# Minibinder substitutions against PTS transporter subunit EIIA

The target is PTS transporter subunit EIIA from Falsirhodobacter.

Target sequence: MTLSDLIRPEGVMLDVEVADKAALLEMLSDRAAQLWPLDRDKVLAKLIRREKLGSTGVGNGIALPHGPCAGLEAPALLFARLKPPIDFQSVDDRPVDLVLMLLLPKDNPAQHLSVLSMAARVLRQEDVAKALRHCDAEAVPGLIQRGAVAADEELRDGP

Starting binder: RRRRRISVRVEGFRPGDPFIFIIIEDDDDDDVYIFIFDVDDPDRVVVPVRIDEPRTFTLDLGDYRIIVIIREGDDDDLIVIIRVERR

Predicted structure:
Amino acid sequence: MTLSDLIRPEGVMLDVEVADKAALLEMLSDRAAQLWPLDRDKVLAKLIRREKLGSTGVGNGIALPHGPCAGLEAPALLFARLKPPIDFQSVDDRPVDLVLMLLLPKDNPAQHLSVLSMAARVLRQEDVAKALRHCDAEAVPGLIQRGAVAADEELRDGP
Amino acid sequence: RRRRRISVRVEGFRPGDPFIFIIIEDDDDDDVYIFIFDVDDPDRVVVPVRIDEPRTFTLDLGDYRIIVIIREGDDDDLIVIIRVERR
Repeated sequence: MTLSDLIRPEGVMLDVEVADKAALLEMLSDRAAQLWPLDRDKVLAKLIRREKLGSTGVGNGIALPHGPCAGLEAPALLFARLKPPIDFQSVDDRPVDLVLMLLLPKDNPAQHLSVLSMAARVLRQEDVAKALRHCDAEAVPGLIQRGAVAADEELRDGP
Repeated sequence: RRRRRISVRVEGFRPGDPFIFIIIEDDDDDDVYIFIFDVDDPDRVVVPVRIDEPRTFTLDLGDYRIIVIIREGDDDDLIVIIRVERR
């Protein structure tokens, strides 16, 4: 399965205004419960629990809020572009404007690292992030797909 | 039994540094792992760091040194400091 296959058109939210990290996690949990048969409060609790270990802000204005969720057969992804960016206590202290939430199937824990690392490698590509900051919603899955193909080529081409 | 609280903080990271830190909590036994990745060198994948007891160790990654400090905080909590240094 590819990262772009997991992004539904309904899971793309552009130019969203939220006051802070807590409001973002609430919005993501609300949206997840609309698109998947998930309990909104349980999703929120999982996202909060993960953030308490240390910020999911991976630098360059990018965050990957995530957590394990029961009742999923495949990872559930939501993409959000924030306007304005918000403080996220990221590793580089840059405010976050690109968010990819990942809810991960509890019954497939071996998948968690591979999905998270691919998401991070895709969004940390400067040309991909730049395009995502200026694109229309319809372009988001294709941009993610191009980033994933480029990341896979680097892995295969590394002898 | 009381679940041990773990917190992770990164120091010395500068904009443009190629590292990504992924924190995964194992659902079954509450173990916490930190994976350290270099976006510019996929062959430089770092072996998972298990956060289970106080210790300090160093990862030499080319032009960088990453120092992982695990220390005991209040009430048996663990505090992890990941310090990025340039060689």

All structures and binding outcomes here are computed predictions, not assay results.

## Step 1: I to V at position 22, I to Y at position 24

On the binder's second strand, I22 packs against target L113, L116 and S117, and I24 against the same two leucines. The variant is predicted to bind far more weakly than the starting design, which remains the current lead. V22 keeps only L113, and Y24 merely grazes target P109 and H112. Poorer coverage of this hydrophobic helix face is the likely cost.

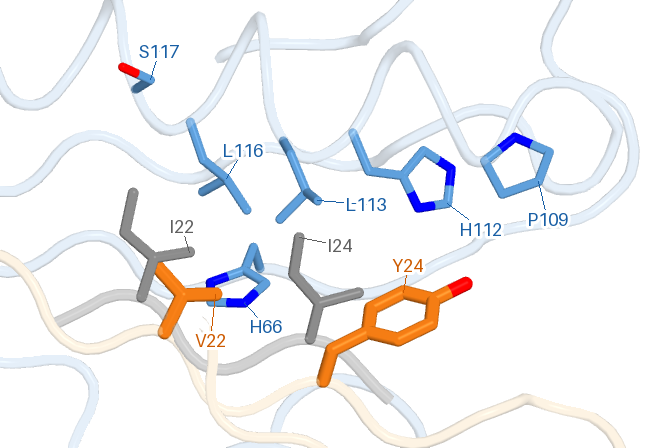
Positions 22 (I to V) and 24 (I to Y), old side chains gray and new ones orange, with target residues including L113, L116 and S117 in blue. These views use one predicted model apiece and draw its polar contacts as dashes; some don't hold up in repeat predictions, and the text doesn't count them.

## Step 2: V to Q at position 10, D to E at position 27

Binder V10, on the first strand, rests on target V91, while loop residue D27 forms a salt bridge with target K106. Predicted binding versus the current lead: weaker. E27 adds salt bridges to target K46 and R49 and touches P68. Q10 still meets V91, but binder F13 loses target D92. A polar amide beside valine may outweigh the added charge pairs.

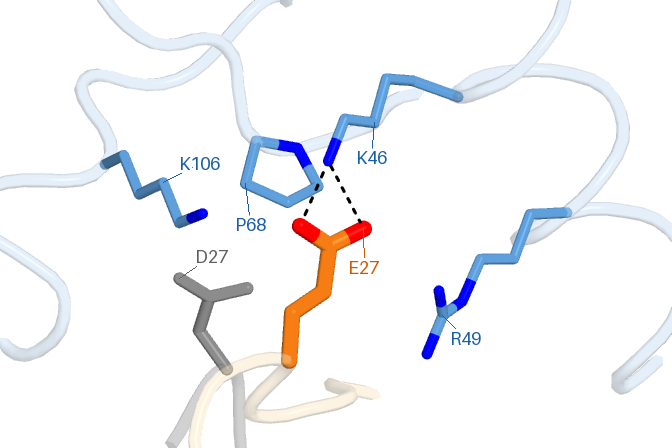
D to E at position 27, with target K46, R49, P68 and K106.

## Step 3: V to F at position 8, D to E at position 17

Binder V8 pairs its backbone with that of target L53, and loop residue D17 makes a backbone hydrogen bond to target R124. The pair is a large predicted loss for binding. Both bonds survive, and although binder D27 stops packing on target K106, the contacts do not explain so steep a drop.

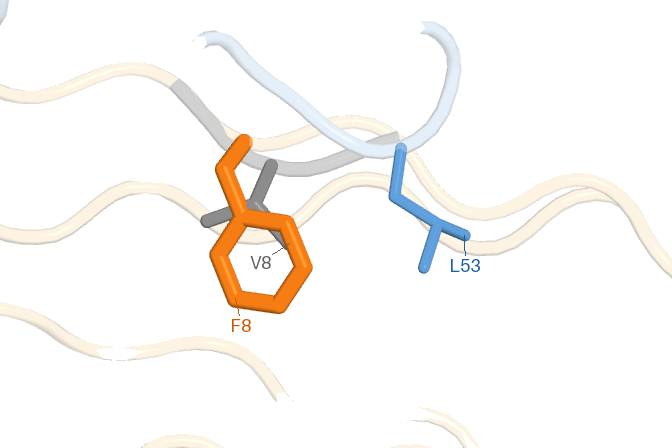
V to F at position 8, with target L53.

## Step 4: S to D at position 7, P to N at position 42

Binder S7, on the first strand, brushes target L53, and loop residue P42 lies against target L155. This variant is expected to bind much more weakly than the current lead. N42 keeps that contact and adds a hydrogen bond to the L155 backbone, while D7 still skims L53. Losing proline's rigidity or placing a charge near leucine could be responsible.

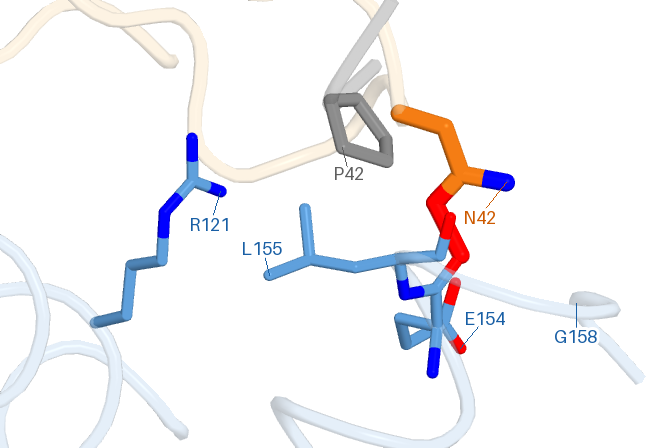
P to N at position 42, with target R121, E154, L155 and G158.

## Step 5: F to I at position 13, I to D at position 23

Binder loop residue F13 covers target V91 and D92. I23, on the second strand, packs against target R50 and L53, with a backbone hydrogen bond to R50. Modelled binding against the current lead: far weaker. No reliable bound arrangement emerges. Aspartate is a poor strand former and a poor partner for leucine, though losing the aromatic ring may also matter.

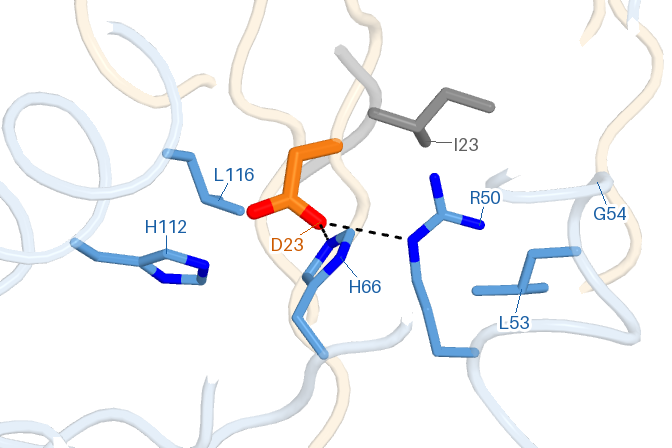
I to D at position 23, with nearby target residues including R50 and L53.

## Step 6: F to Y at position 21, V to L at position 45

Binder F21, on the second strand, hardly reaches target V91, and loop residue V45 has no lasting target contact. Together the substitutions are a major predicted loss. Y21 has no stable partner, L45 grazes target L113, and binder F13 loses target D92 as a few contacts form elsewhere. The cause may lie within the binder's fold, since these small shifts explain little.

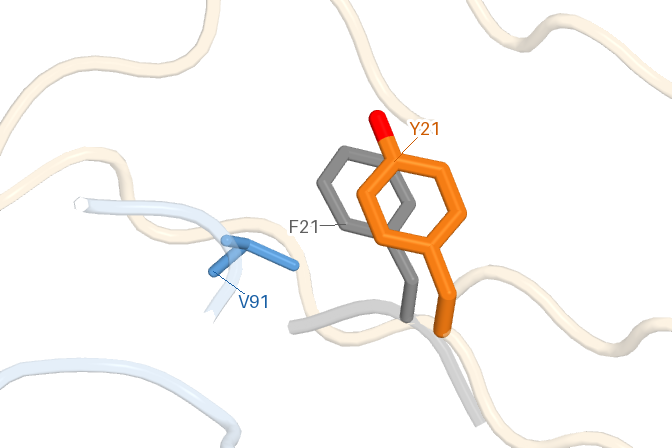
F to Y at position 21, with target V91.

## Step 7: D to L at position 30, F to P at position 37

On the binder's third strand, D30 forms a salt bridge with target R49 and F37 packs on target S117. The variant is predicted to bind far less well than the current lead. Both interactions vanish, leaving L30 just touching target L53 and P37 just touching R121. Proline also lacks a backbone NH and probably disrupts the sheet.

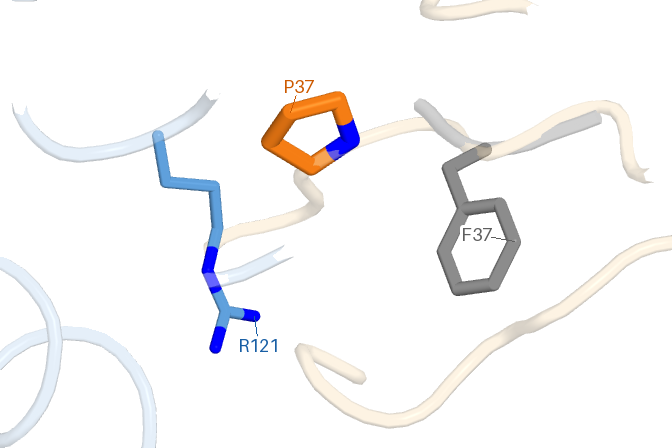
F to P at position 37, with target R121 and the old binder laid onto the new pose.

## Step 8: D to E at position 27, D to N at position 43

In the binder's loops, D27 pairs with target K106 and D43 lightly touches target G158. Predicted binding versus the current lead: stronger, so both substitutions carry forward. E27 again reaches target K46, R49, P68 and K106, while N43 packs on target G158 and P159. The longer acid plausibly spans the basic cluster better, and removing a charge may suit the target's acidic tail. Neither is tested alone, but the result points to Q10 as the liability in step 2.

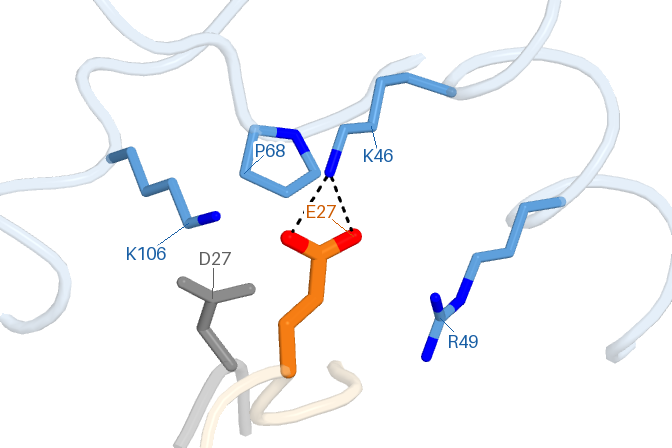
D to E at position 27, with target K46, R49, P68 and K106.

## Step 9: I to M at position 22, I to L at position 24

In the current lead, I22 contacts target L113, L116 and S117, and I24 contacts L113. These substitutions are a predicted loss for binding. L24 keeps L113, but M22 holds only L116, and binder F19 loses its backbone hydrogen bond to target R124. Both replacements are hydrophobic, so shape probably matters too.

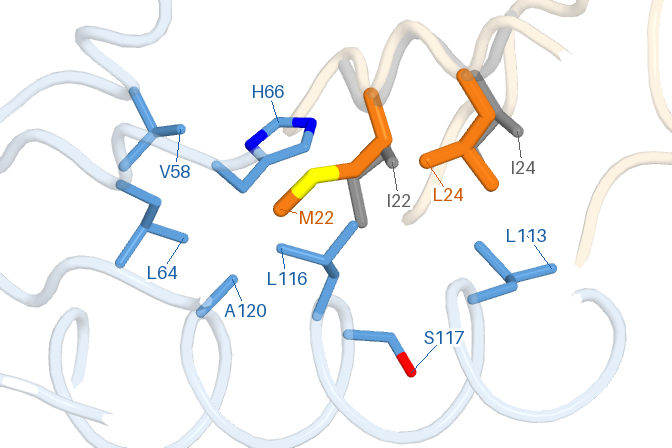
I to M at position 22 and I to L at position 24, with target residues including L113, L116 and S117.

## Step 10: I to T at position 6, I to S at position 22

Binder I6, on the first strand, skims target K52 and L53, while I22 sits on target L113, L116 and S117. The variant is expected to bind far more weakly than the current lead. The model cannot place it on the target with confidence. Small, polar serine likely leaves the leucines uncovered, and threonine removes further hydrophobic surface.

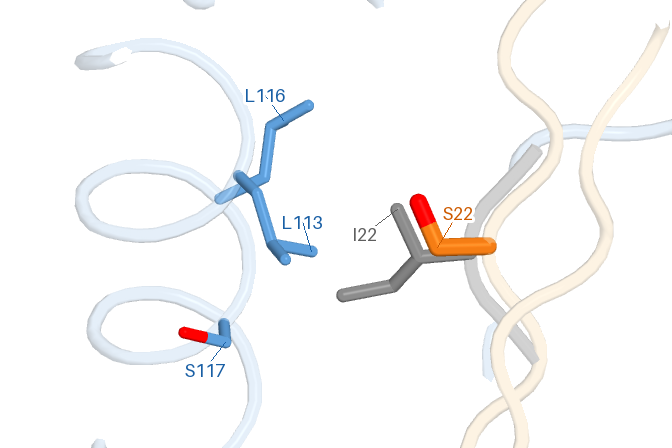
I to S at position 22, with target L113, L116 and S117 and the variant laid onto the earlier design's pose.

## Step 11: F to Y at position 21, I to F at position 22

Binder F21 grazes target V91, and its neighbor I22 meets target L113, L116 and S117. Computed binding against the current lead: much weaker. Y21 now packs on V91, and F22 gains target L64 and A120 but gives up L113. Binder F19, I20 and I24 each lose a contact, suggesting that the ring displaces the strand. Y21, also present in step 6, may share the blame.

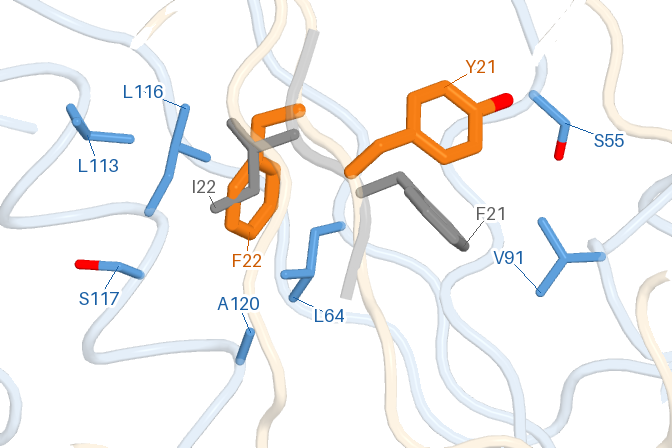
I to F at position 22 and F to Y at position 21, with target residues including L64, V91, L113 and A120.

## Step 12: F to W at position 19, V to L at position 39

Binder F19, on the second strand, makes a backbone hydrogen bond to target R124, and loop residue V39 packs on the same arginine. The pair is a predicted gain for binding and joins the current lead. L39 spans target R121 and R124, whereas W19 only brushes R124. Binder I24 loses target L113, and F37 loses R121. Leucine may fit the arginines' aliphatic stems better, though its effect cannot be separated from tryptophan's.

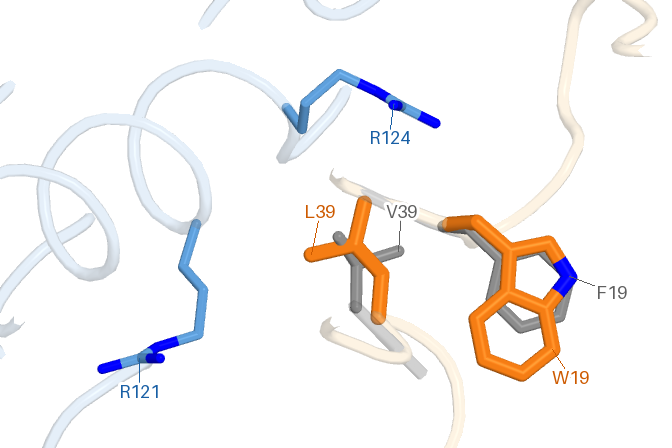
V to L at position 39 and F to W at position 19, with target R121 and R124.

## Step 13: I to V at position 6, D to G at position 41

Binder I6 now packs on target L53, and loop residue D41 has no persistent target contact. The variant is predicted to show weaker binding than the current lead. V6 retains L53, and G41 adds a backbone hydrogen bond to target R121. Despite other new contacts, binder I23, L39 and P42 lose packing on target R50, R121 and E154, respectively. Glycine may loosen the loop.

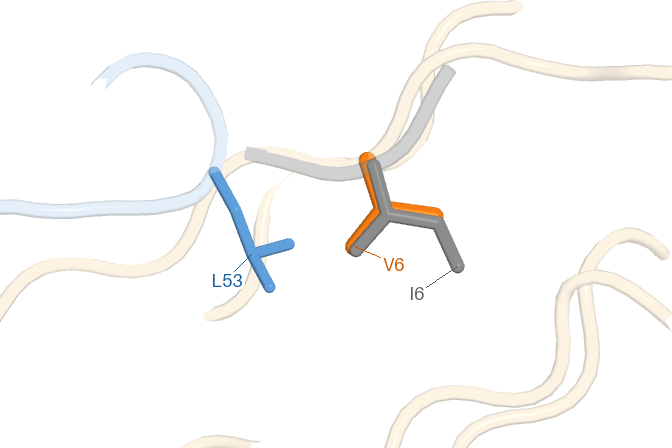
I to V at position 6, with target L53.

## Step 14: F to I at position 13, I to M at position 20

Binder F13 lies on target V91 and D92, and second-strand I20 on target A120 and R124. Predicted binding versus the current lead: far weaker. I13 keeps only V91, and M20 trades R124 for target V58. Binder P15 also loses D92. New polar contacts with R124 apparently fail to make up for the altered packing.

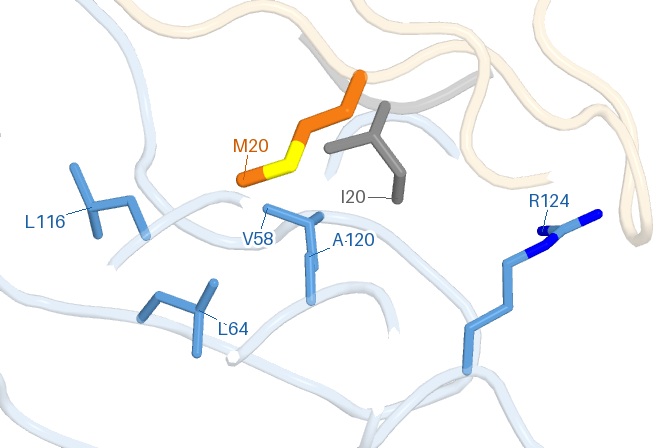
I to M at position 20, with target residues including V58, A120 and R124.

## Step 15: I to Q at position 24, D to G at position 41

Binder I24 now just grazes target L116, and D41 has no regular partner on the target. The pair is an expected loss for binding. Q24 skims target H66, H112 and L116, and G41 skims L155. As in step 13, binder P42 loses target E154, consistent with glycine unsettling this loop, though glutamine may also suit the leucine poorly.

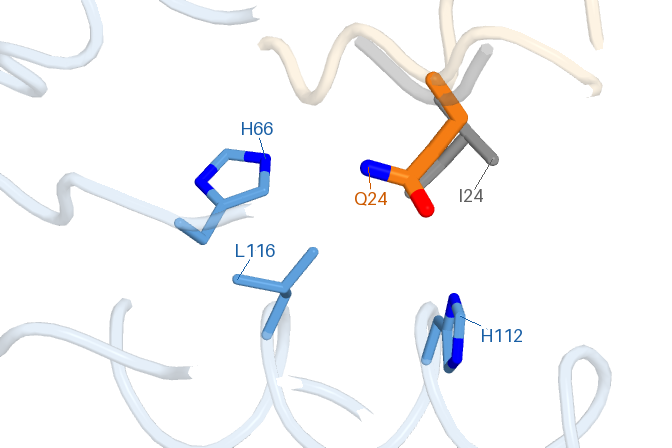
I to Q at position 24, with target H66, H112 and L116.

## The resulting design

The best design comes from step 12 and carries W19, E27, L39 and N43. It is predicted to bind far better than the start, with a confidently modelled interface.

Final binder: RRRRRISVRVEGFRPGDPWIFIIIEDEDDDDVYIFIFDLDDPNRVVVPVRIDEPRTFTLDLGDYRIIVIIREGDDDDLIVIIRVERR

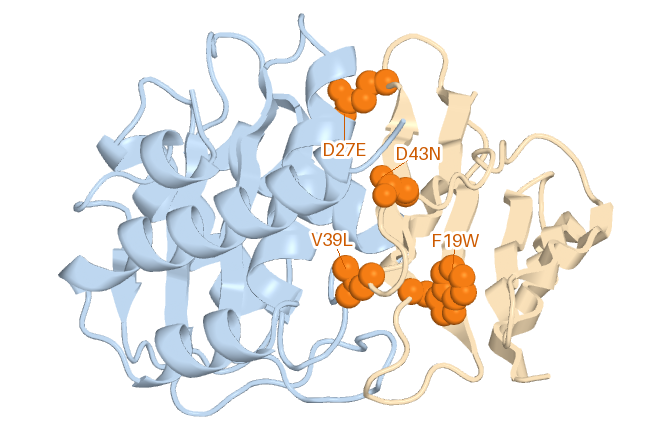
The final complex, target pale blue and binder pale orange, with side chains that differ from the start as orange spheres.

## What this target wants

The predictions favor a hydrophobic, beta-branched second strand: binder I20 on target A120 and R124, I22 on L113, L116 and S117, and I23 on R50 and L53, with I24 retained alongside. Binder F35 and F37 add aromatic cover around target L113, while V10 and F13 cover V91. Backbone hydrogen bonds link binder V8, D17 and I23 to target L53, R124 and R50, respectively.

At the edges, the predictions favor acids facing basic residues, with binder E25 at target R49 and E27 at K46 and K106. Leucine at binder position 39 appears to suit target R121 and R124.

Because every substitution is tested in a pair, individual preferences remain inferences. The predictions disfavor variants that replace binder I22 or F13, put polar residues on hydrophobic patches, or introduce Y21, P37 or G41. Extra contacts alone do not ensure better predicted binding.